The target is a DUF1937 domain-containing protein from Desulfovibrionaceae. The site is mainly one face of a helix, with a few neighbouring residues, and the binder is a nanobody.

Target sequence: MVRRIYLASPYTSPDEIQCICRYGQVCLMTAQLLREGHLVFSPIAHSHPLAGYGLPVEFEFWQRHCLSFLETWATDLWVLTLWGWEDSRGVNAEIEFARQRGLPVSLINLLGQTEPYHV

Starting nanobody: QVQLVESGGGLVQAGGSLRLSCAASGRTDNILLMGWFRQAPGKEREFVAVVIWDRDIKDYAHSVKGRFTISRDNAKNTVYLQMNSLKPEDTAVYYCAVHNDDDSGKGSSYWGQGTQVTVSS

A model of the two together, with the target as the first chain:
């Protein structure tokens, strides 16, 4: 069965370099998962390149857009466990949304190892 | 610890080119990315270009895309910024930055001292 993975990851940091690093890391994981035959949507890989086109920067704008994929498309929520993911506003909102809808949630590390997340 | 040394800045006429270099020394076996930021007088520091070190994946600020090229020399732990078609708006102090993988997993960021680029009209 082909999974449709919503790949959540932290992004926002007062350290601009960390934001760019987080973007690069989720792009690498997205590419690996796609190469393995999964279908993957990463909200960060999607939104980061668009930031320079005059779009809103507010959390609520991106949350509404990205959650539509989680609501209607995804079979699984996977969380890339980059440092600080537990405190991410966006990741926590996505986990809560998945919990309310009974969507399976897993953690995935940088080595691609997955484990179920008990919400 | 990482030390960063920038070079290559200077004065150039609009439409001209400059090439910046930044060499990393100290602990360099754990570099995740290196890149360039800039700060014009009276403005906040802004992102210019970055390379994700192990995959040679590059990203650019929209304002420099197509004019600037970032590249790396992995053997020398050095990143370069080729700046073509320079505009007066590119006038700034250019800072090299590195983000390393550290023992905490958070990573650590280090900044160079900066090199002045001035583009005359």
């Amino acid at each position: 069965m082909v999974r449709r993975i919503y790949l959540a990851s932290p992004y926002t940091s007062p350290d601009e370099i960390q934001c760019i690093c987080r973007y690069g890391q989720v792009c690498l994981m997205t590419a690996q998962l796609l190469r393995e035959g999964h279908l993957v949507f990463s909200p960060i890989a999607h939104s980061h390149p668009l930031a320079g086109y005059g779009l809103p920067v507010e959390f609520e704008f991106w949350q509404r857009h990205c959650l539509s994929f989680l609501e209607t498309w995804a079979t699984d929520l996977w969380v890339l466990t980059l440092w600080g993911w537990e405190d991410s506003r966006g990741v926590n909102a996505e986990i809560e949304f998945a919990r309310q809808r009974g969507l399976p949630v897993s953690l995935i590390n940088l080595l691609g190892q997955t484990e179920p997340y008990h919400v | 610890q990482v030390q960063l040394v920038e070079s290559g800045g200077g004065l150039v006429q609009a439409g001209g080119s400059l090439r910046l270099s930044c060499a990393a020394s100290g602990r360099t076996d754990n570099i995740l990315l290196m890149g360039w930021f800039r700060q014009a007088p009276g403005k906040e520091r802004e992102f210019v270009a970055v390379v994700i070190w192990d995959r040679d994946i590059k990203d650019y600020a929209h304002s420099v895309k197509g004019r600037f090229t970032i590249s790396r020399d992995n053997a020398k732990n050095t990143v370069y910024l080729q700046m073509n078609s320079l505009k007066p708006e590119d006038t700034a102090v250019y800072y090299c930055a590195v983000h390393n993988d550290d023992d905490s997993g958070k990573g650590s960021s280090y900044w160079g001292q900066g090199t002045q680029v001035t583009v005359s009209s």

The target helix presents a largely nonpolar strip of I17, I20, C21, G24 and L28, with D15 and W83 in nearby loops. Numbering is sequential along each chain, with no antibody scheme, and every replacement is in the binder. All structures and binding effects here come from computation, not from experiment.

## Step 1: Both ends of the strip

Binder R55 and I57 rest against target L28, and binder H99 against target I17, Q18 and C21. What does R55G+I57L+H99L do? Predicted affinity falls sharply, and the starting design remains the running best. The complex cannot be modelled reliably, so contacts offer no explanation.

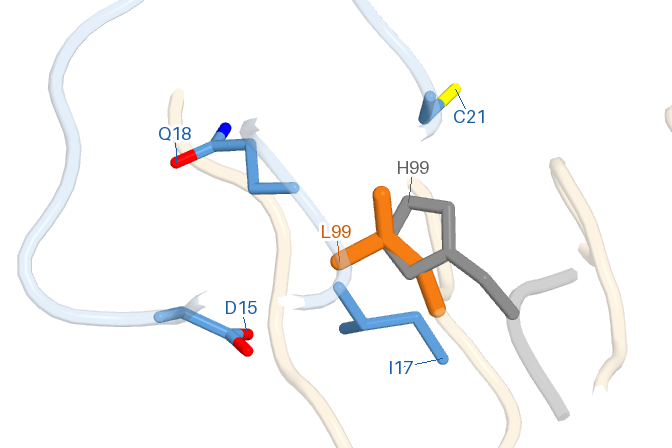
H99L beside target D15, I17, Q18 and C21, with the old side chain gray, the new one orange and target residues blue. Each close-up shows one of several predicted models, with close polar atoms joined by dashes; a bond that most other predictions lack is treated as absent in the text.

## Step 2: A charge reversal

Binder K106 lies against target W83 and makes a backbone hydrogen bond to target Q18. How does K106E fare? Predicted affinity is essentially unchanged, and lysine stays. Glutamate keeps both contacts, suggesting that charge matters little here.

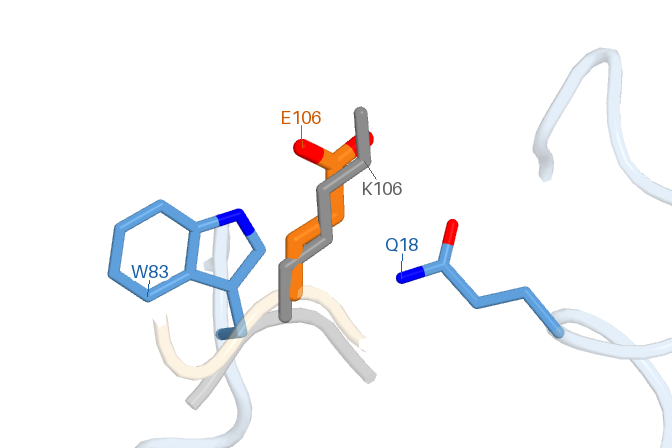
K106E with target Q18 and W83.

## Step 3: Phenylalanines and threonines

Binder L32, I57 and G105 meet target C21, L28 and, faintly, W83, respectively. Binder S109 hydrogen-bonds to target D15 and touches I17. What follows from L32F+I57T+G105T+S109F? The predicted effect is negative, with no dependable placement of the binder. Phenylalanine cannot supply serine's hydroxyl, which may contribute.

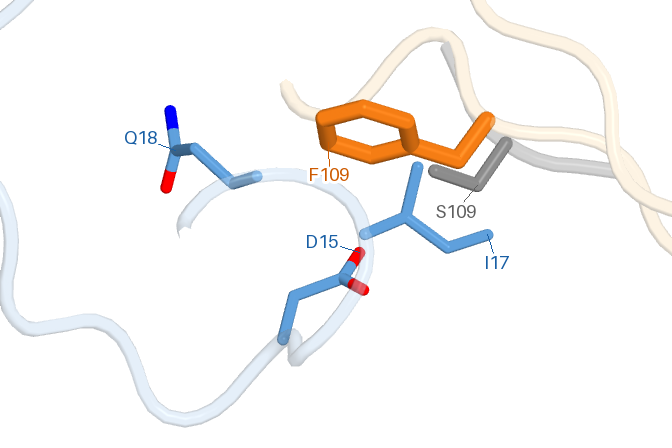
S109F with target D15, I17 and Q18.

## Step 4: An amide for a ring

What if H99N alone replaces the ring lying against target I17, Q18 and C21? Predicted affinity falls. Asparagine only grazes target I17, so lost packing is the likely cost in this setting.

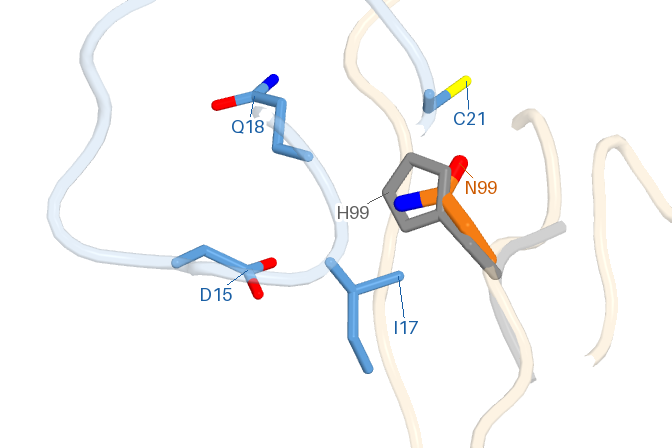
H99N with target D15, I17, Q18 and C21.

## Step 5: Nonpolar residues in CDR3

Binder A97 and H99 both contact target I17, while binder S104 brushes target W83. Where does A97M+H99V+S104M lead? To a large fall in predicted affinity. No trustworthy structure emerges, so crowding by methionine at position 97 is only a guess.

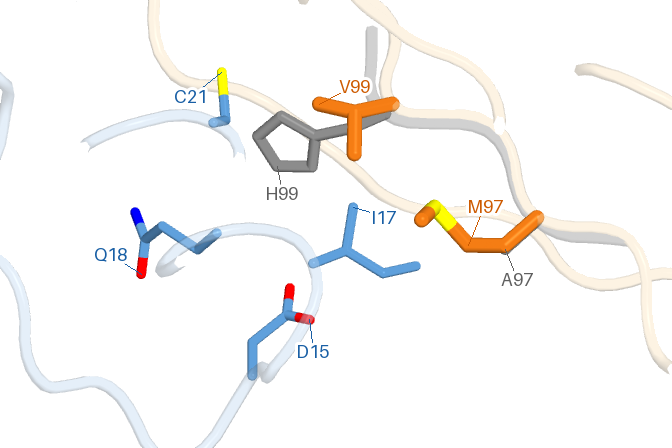
H99V+A97M laid onto the earlier design's pose, with target D15, I17, Q18 and C21.

## Step 6: The later part of CDR3

Binder G105 and K106 sit by target W83, and binder S109 bonds to target D15. What comes of G105A+K106R+S109D? The predicted effect is strongly negative. The binding geometry is uncertain, but an aspartate facing target D15 could turn a hydrogen bond into repulsion.

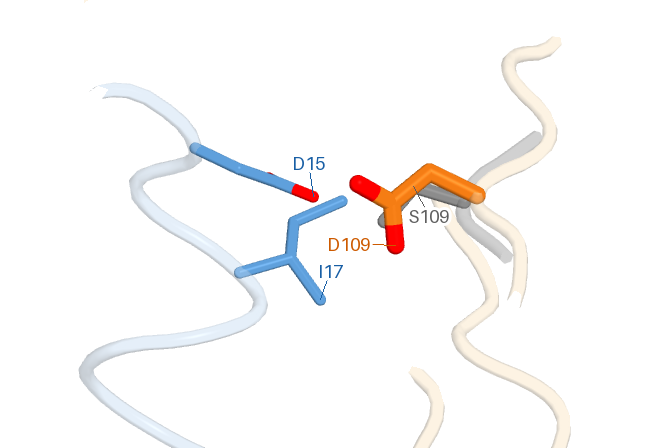
S109D laid onto the earlier design's pose, with target D15 and I17.

## Step 7: CDR1 and CDR3 together

Binder L32 touches target C21, and binder L33 spans target I17, I20 and C21. How does L32I+L33F+G105N+K106R fare, changing these and the pair near target W83? Predicted affinity falls steeply, without a reliable model of the complex. A ring at position 33 may be too bulky, though nothing isolates it.

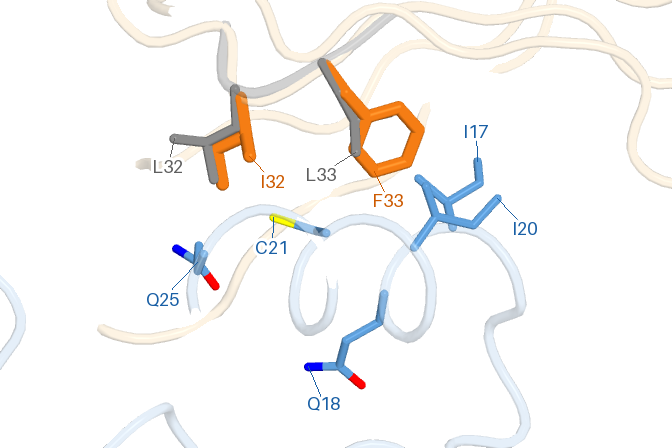
L33F+L32I laid onto the earlier design's pose, with target I17, Q18, I20, C21 and Q25.

## Step 8: An isomer and two polar residues

Binder I52 covers target G24, while binder S104 and G105 skim target W83. What does I52L+S104E+G105S bring? A negative predicted effect. The binder's position is too uncertain to tell which replacement is responsible.

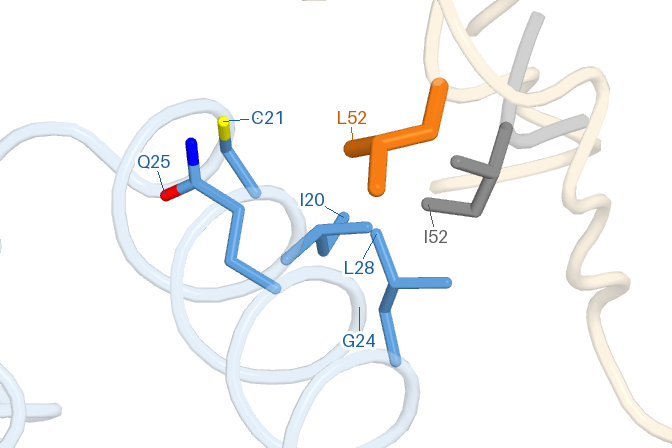
I52L with target I20, C21, G24, Q25 and L28.

## Step 9: Polarity in CDR2

Binder I52 and I57 cover target G24 and L28, and binder D59 hydrogen-bonds to target H48. What happens with I52H+I57D+D59Y? Predicted affinity falls a long way. No clear binding geometry results, but polar groups plausibly make poor substitutes for isoleucine against a nonpolar surface.

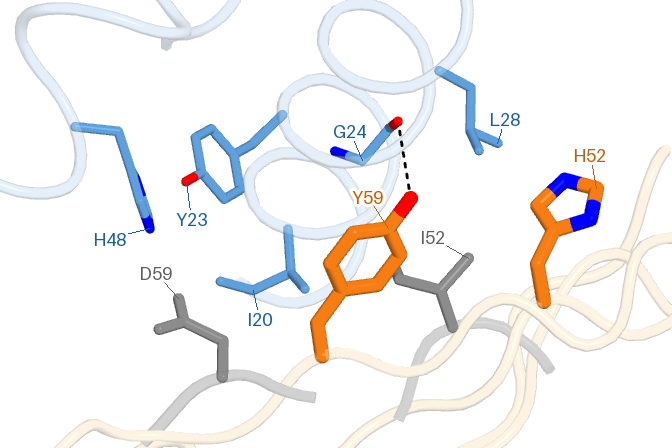
D59Y+I52H with target I20, Y23, G24, L28 and H48.

## Step 10: Isoleucines and a tyrosine

Binder V50, I52 and K106 lean on target I20, G24 and W83, respectively. Which way does V50I+I52Y+K106I go? Predicted affinity falls. The old contacts persist, and tyrosine adds hydrogen bonds to the backbone of target I20 and G24, so the contacts do not explain the loss.

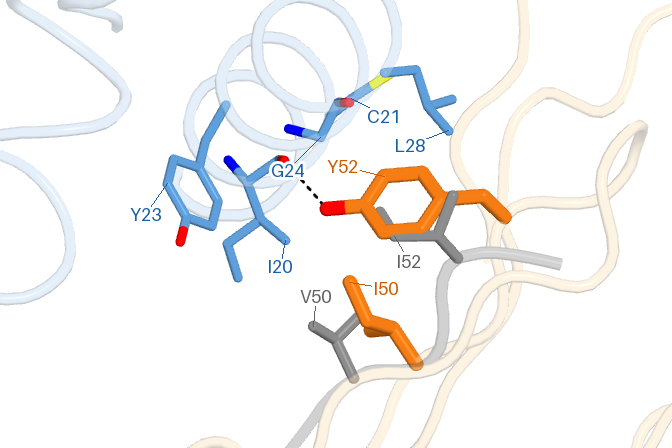
I52Y+V50I with target I20, C21, Y23, G24 and L28.

## Step 11: All three loops

Binder N30 and G107 have no lasting target contact, while binder I52 meets target G24 and binder H99 meets target I17, Q18 and C21. What does N30G+I52L+H99N+G107P do? Predicted affinity rises, and this becomes the running best.

The proline now rests on target W83, and the leucine reaches target L28 as well as G24. The asparagine touches target I17 and C21, and the glycine still has no partner. The added nonpolar packing may explain the gain, but no replacement can take sole credit. H99N was unfavorable alone, so its companions may offset or alter its effect.

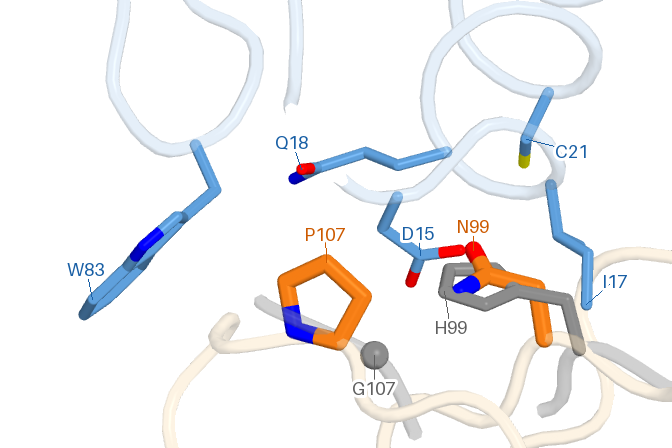
H99N+G107P with target D15, I17, Q18, C21 and W83.

## Step 12: Branching, charge and a ring

In the new running best, binder L32 and I57 contact target C21 and L28, and binder S104 grazes target W83. What about L32I+I57E+S104F? The predicted effect is negative, even though binder R55 no longer sits near the like charge of target R35. Isoleucine only brushes target C21 and Q25, glutamate lies on target L28, and phenylalanine gains no packing. Looser contact and a charge against leucine are plausible costs.

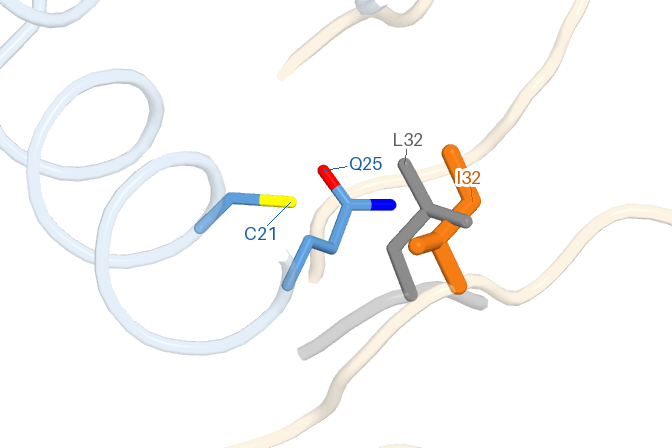
L32I with target C21 and Q25.

## Step 13: An indole in CDR2

Binder I57 touches only target L28. What does I57W change? Predicted affinity rises sharply, and the replacement joins the running best. Tryptophan spreads across target Y23, G24, C27 and L28. Glycine has no side chain, so target G24 probably leaves a hollow that the broad, flat ring can cover. As the only replacement, it earns the credit.

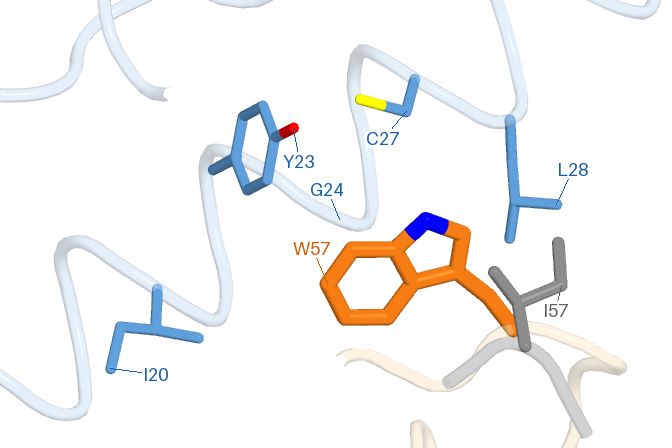
I57W with target I20, Y23, G24, C27 and L28.

## Step 14: Three basic residues

Binder R55 contacts target L28, binder K58 has no steady partner, and binder K106 lies on target W83. How does R55G+K58T+K106E turn out? The predicted effect is positive, and all three are carried forward.

Glycine scarcely reaches target L28, threonine stays unengaged, and glutamate keeps target W83. Target I20 gains contact with binder W57 and loses it with binder F37. The tryptophan may settle better, or less positive charge may help, although K106E alone made little difference earlier.

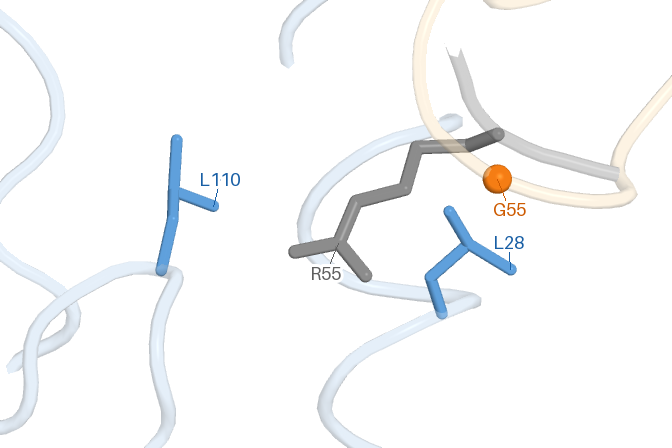
R55G with target L28 and L110.

## Step 15: CDR2 and a CDR1 neighbour

Binder L32 meets target C21, binder L52 covers target G24, Q25 and L28, and binder D54 and G55 skim that same L28. What follows from L32F+L52T+D54E+G55E? Predicted affinity falls. Phenylalanine adds target Q25 and L28, and binder E55 also reaches L28, but binder T52 and E54 make no steady contact. Binder A97 and S109 lose target I17. These losses seem to outweigh the gains, including a salt bridge from binder R45 to target E16.

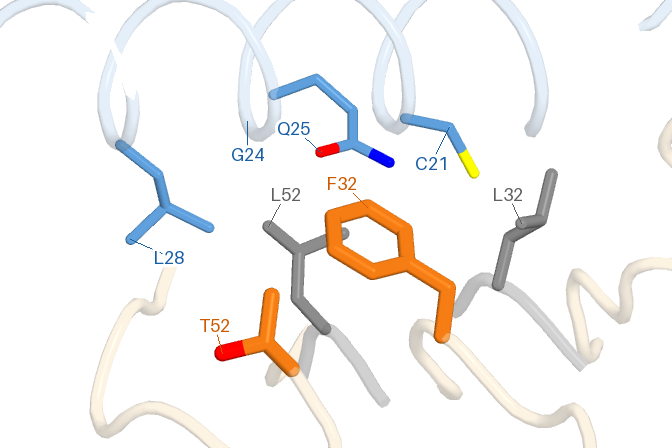
L32F+L52T with target C21, G24, Q25 and L28.

## Step 16: Aromatics at the centre

Binder L33 touches target I20 and C21, binder V50 shares I20, and binder D56 brushes target L28. What does L33Y+V50W+D56L yield? A strongly negative predicted effect. Tyrosine contacts target C21 and Q25, bonding to the latter's backbone, and tryptophan covers target I17, I20 and C21. The new leucine finds no partner. Binder L32 and L52 lose contacts, suggesting that the rings displace their neighbours from the helix.

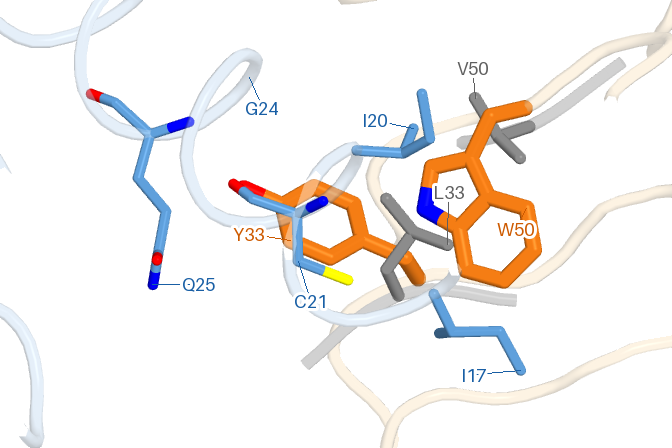
L33Y+V50W with target I17, I20, C21, G24 and Q25.

## Step 17: An indole in CDR1

What if L33W alone replaces the leucine against target I20 and C21? Predicted affinity falls steeply. The ring meets target I17 and C21, binder V50 shifts from target I20 to I17, and binder L32 and W57 lose target C21 and C27, respectively. Bulk here apparently pushes the interface out of register.

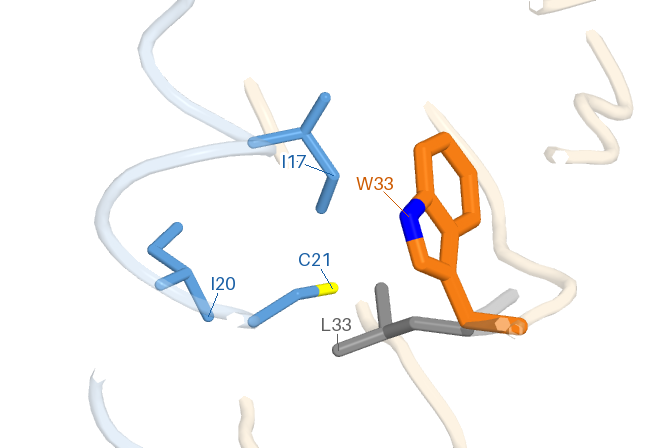
L33W with target I17, I20 and C21.

## Step 18: Removing a side chain

Binder E106 lies against target W83. What does E106G do? The predicted effect is about neutral, and glutamate stays. Glycine hardly reaches target W83, so this side-chain contact probably contributes little.

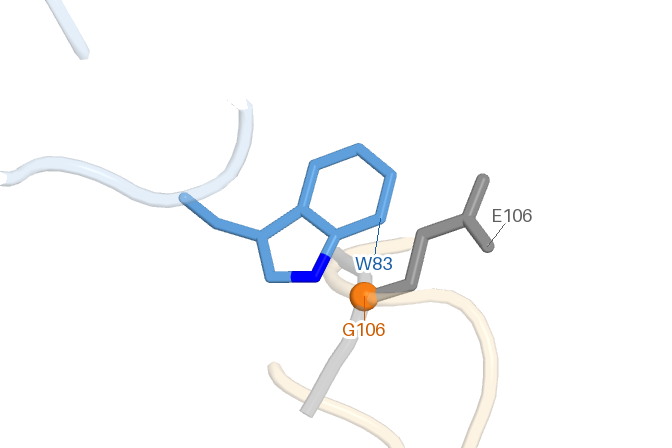
E106G with target W83.

## Step 19: Hydroxyls and an amine

Binder L32, V50 and A97 contact target C21, I20 and I17, respectively. How does L32Y+V50T+A97K fare? Predicted affinity falls heavily. The complex cannot be placed with confidence, but a long, charged lysine seems ill suited to alanine's spot against target I17.

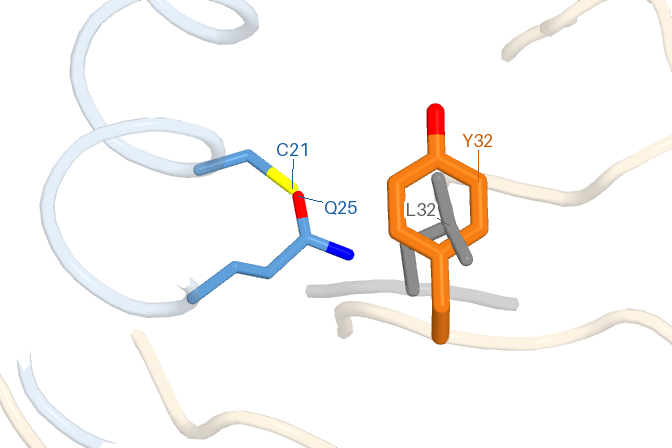
L32Y with target C21 and Q25.

## What the target wants

The overall best design is: QVQLVESGGGLVQAGGSLRLSCAASGRTDGILLMGWFRQAPGKEREFVAVVLWDGDWTDYAHSVKGRFTISRDNAKNTVYLQMNSLKPEDTAVYYCAVNNDDDSGEPSSYWGQGTQVTVSS

It carries N30G+I52L+R55G+I57W+K58T+H99N+K106E+G107P, from steps 11, 13 and 14. Its predicted affinity is far above the start's, and its interface is modelled with confidence.

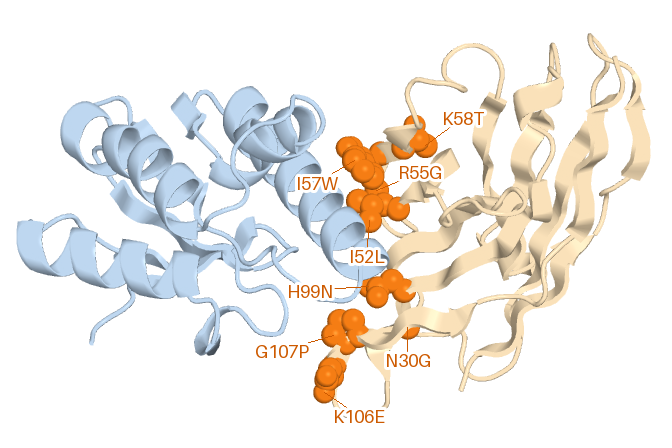
The final complex, with the target pale blue, the binder pale orange and side chains that differ from the start as orange spheres.

The predictions favor nonpolar cover for the helix, sized to each position. The clearest preference is tryptophan at binder 57, spanning target I20 to L28, with leucine at binder 52 alongside. Around target I20 and C21, they favor keeping the binder's moderate aliphatic L32, L33 and V50, supported by F47.

Target I17 is surrounded by binder F37, A97, N99, S109 and W111, with the serine also bonding to target D15. Binder P107 rests on target W83, while binder 106 tolerates either charge or no side chain.

The predictions argue against large rings at binder 33. Less certainly, because the replacements came in groups, they also disfavor polar residues at binder 52, acids at 57, long side chains at 97 and losing serine at 109. Added bulk is favored where it extends the packing without dislodging its neighbours.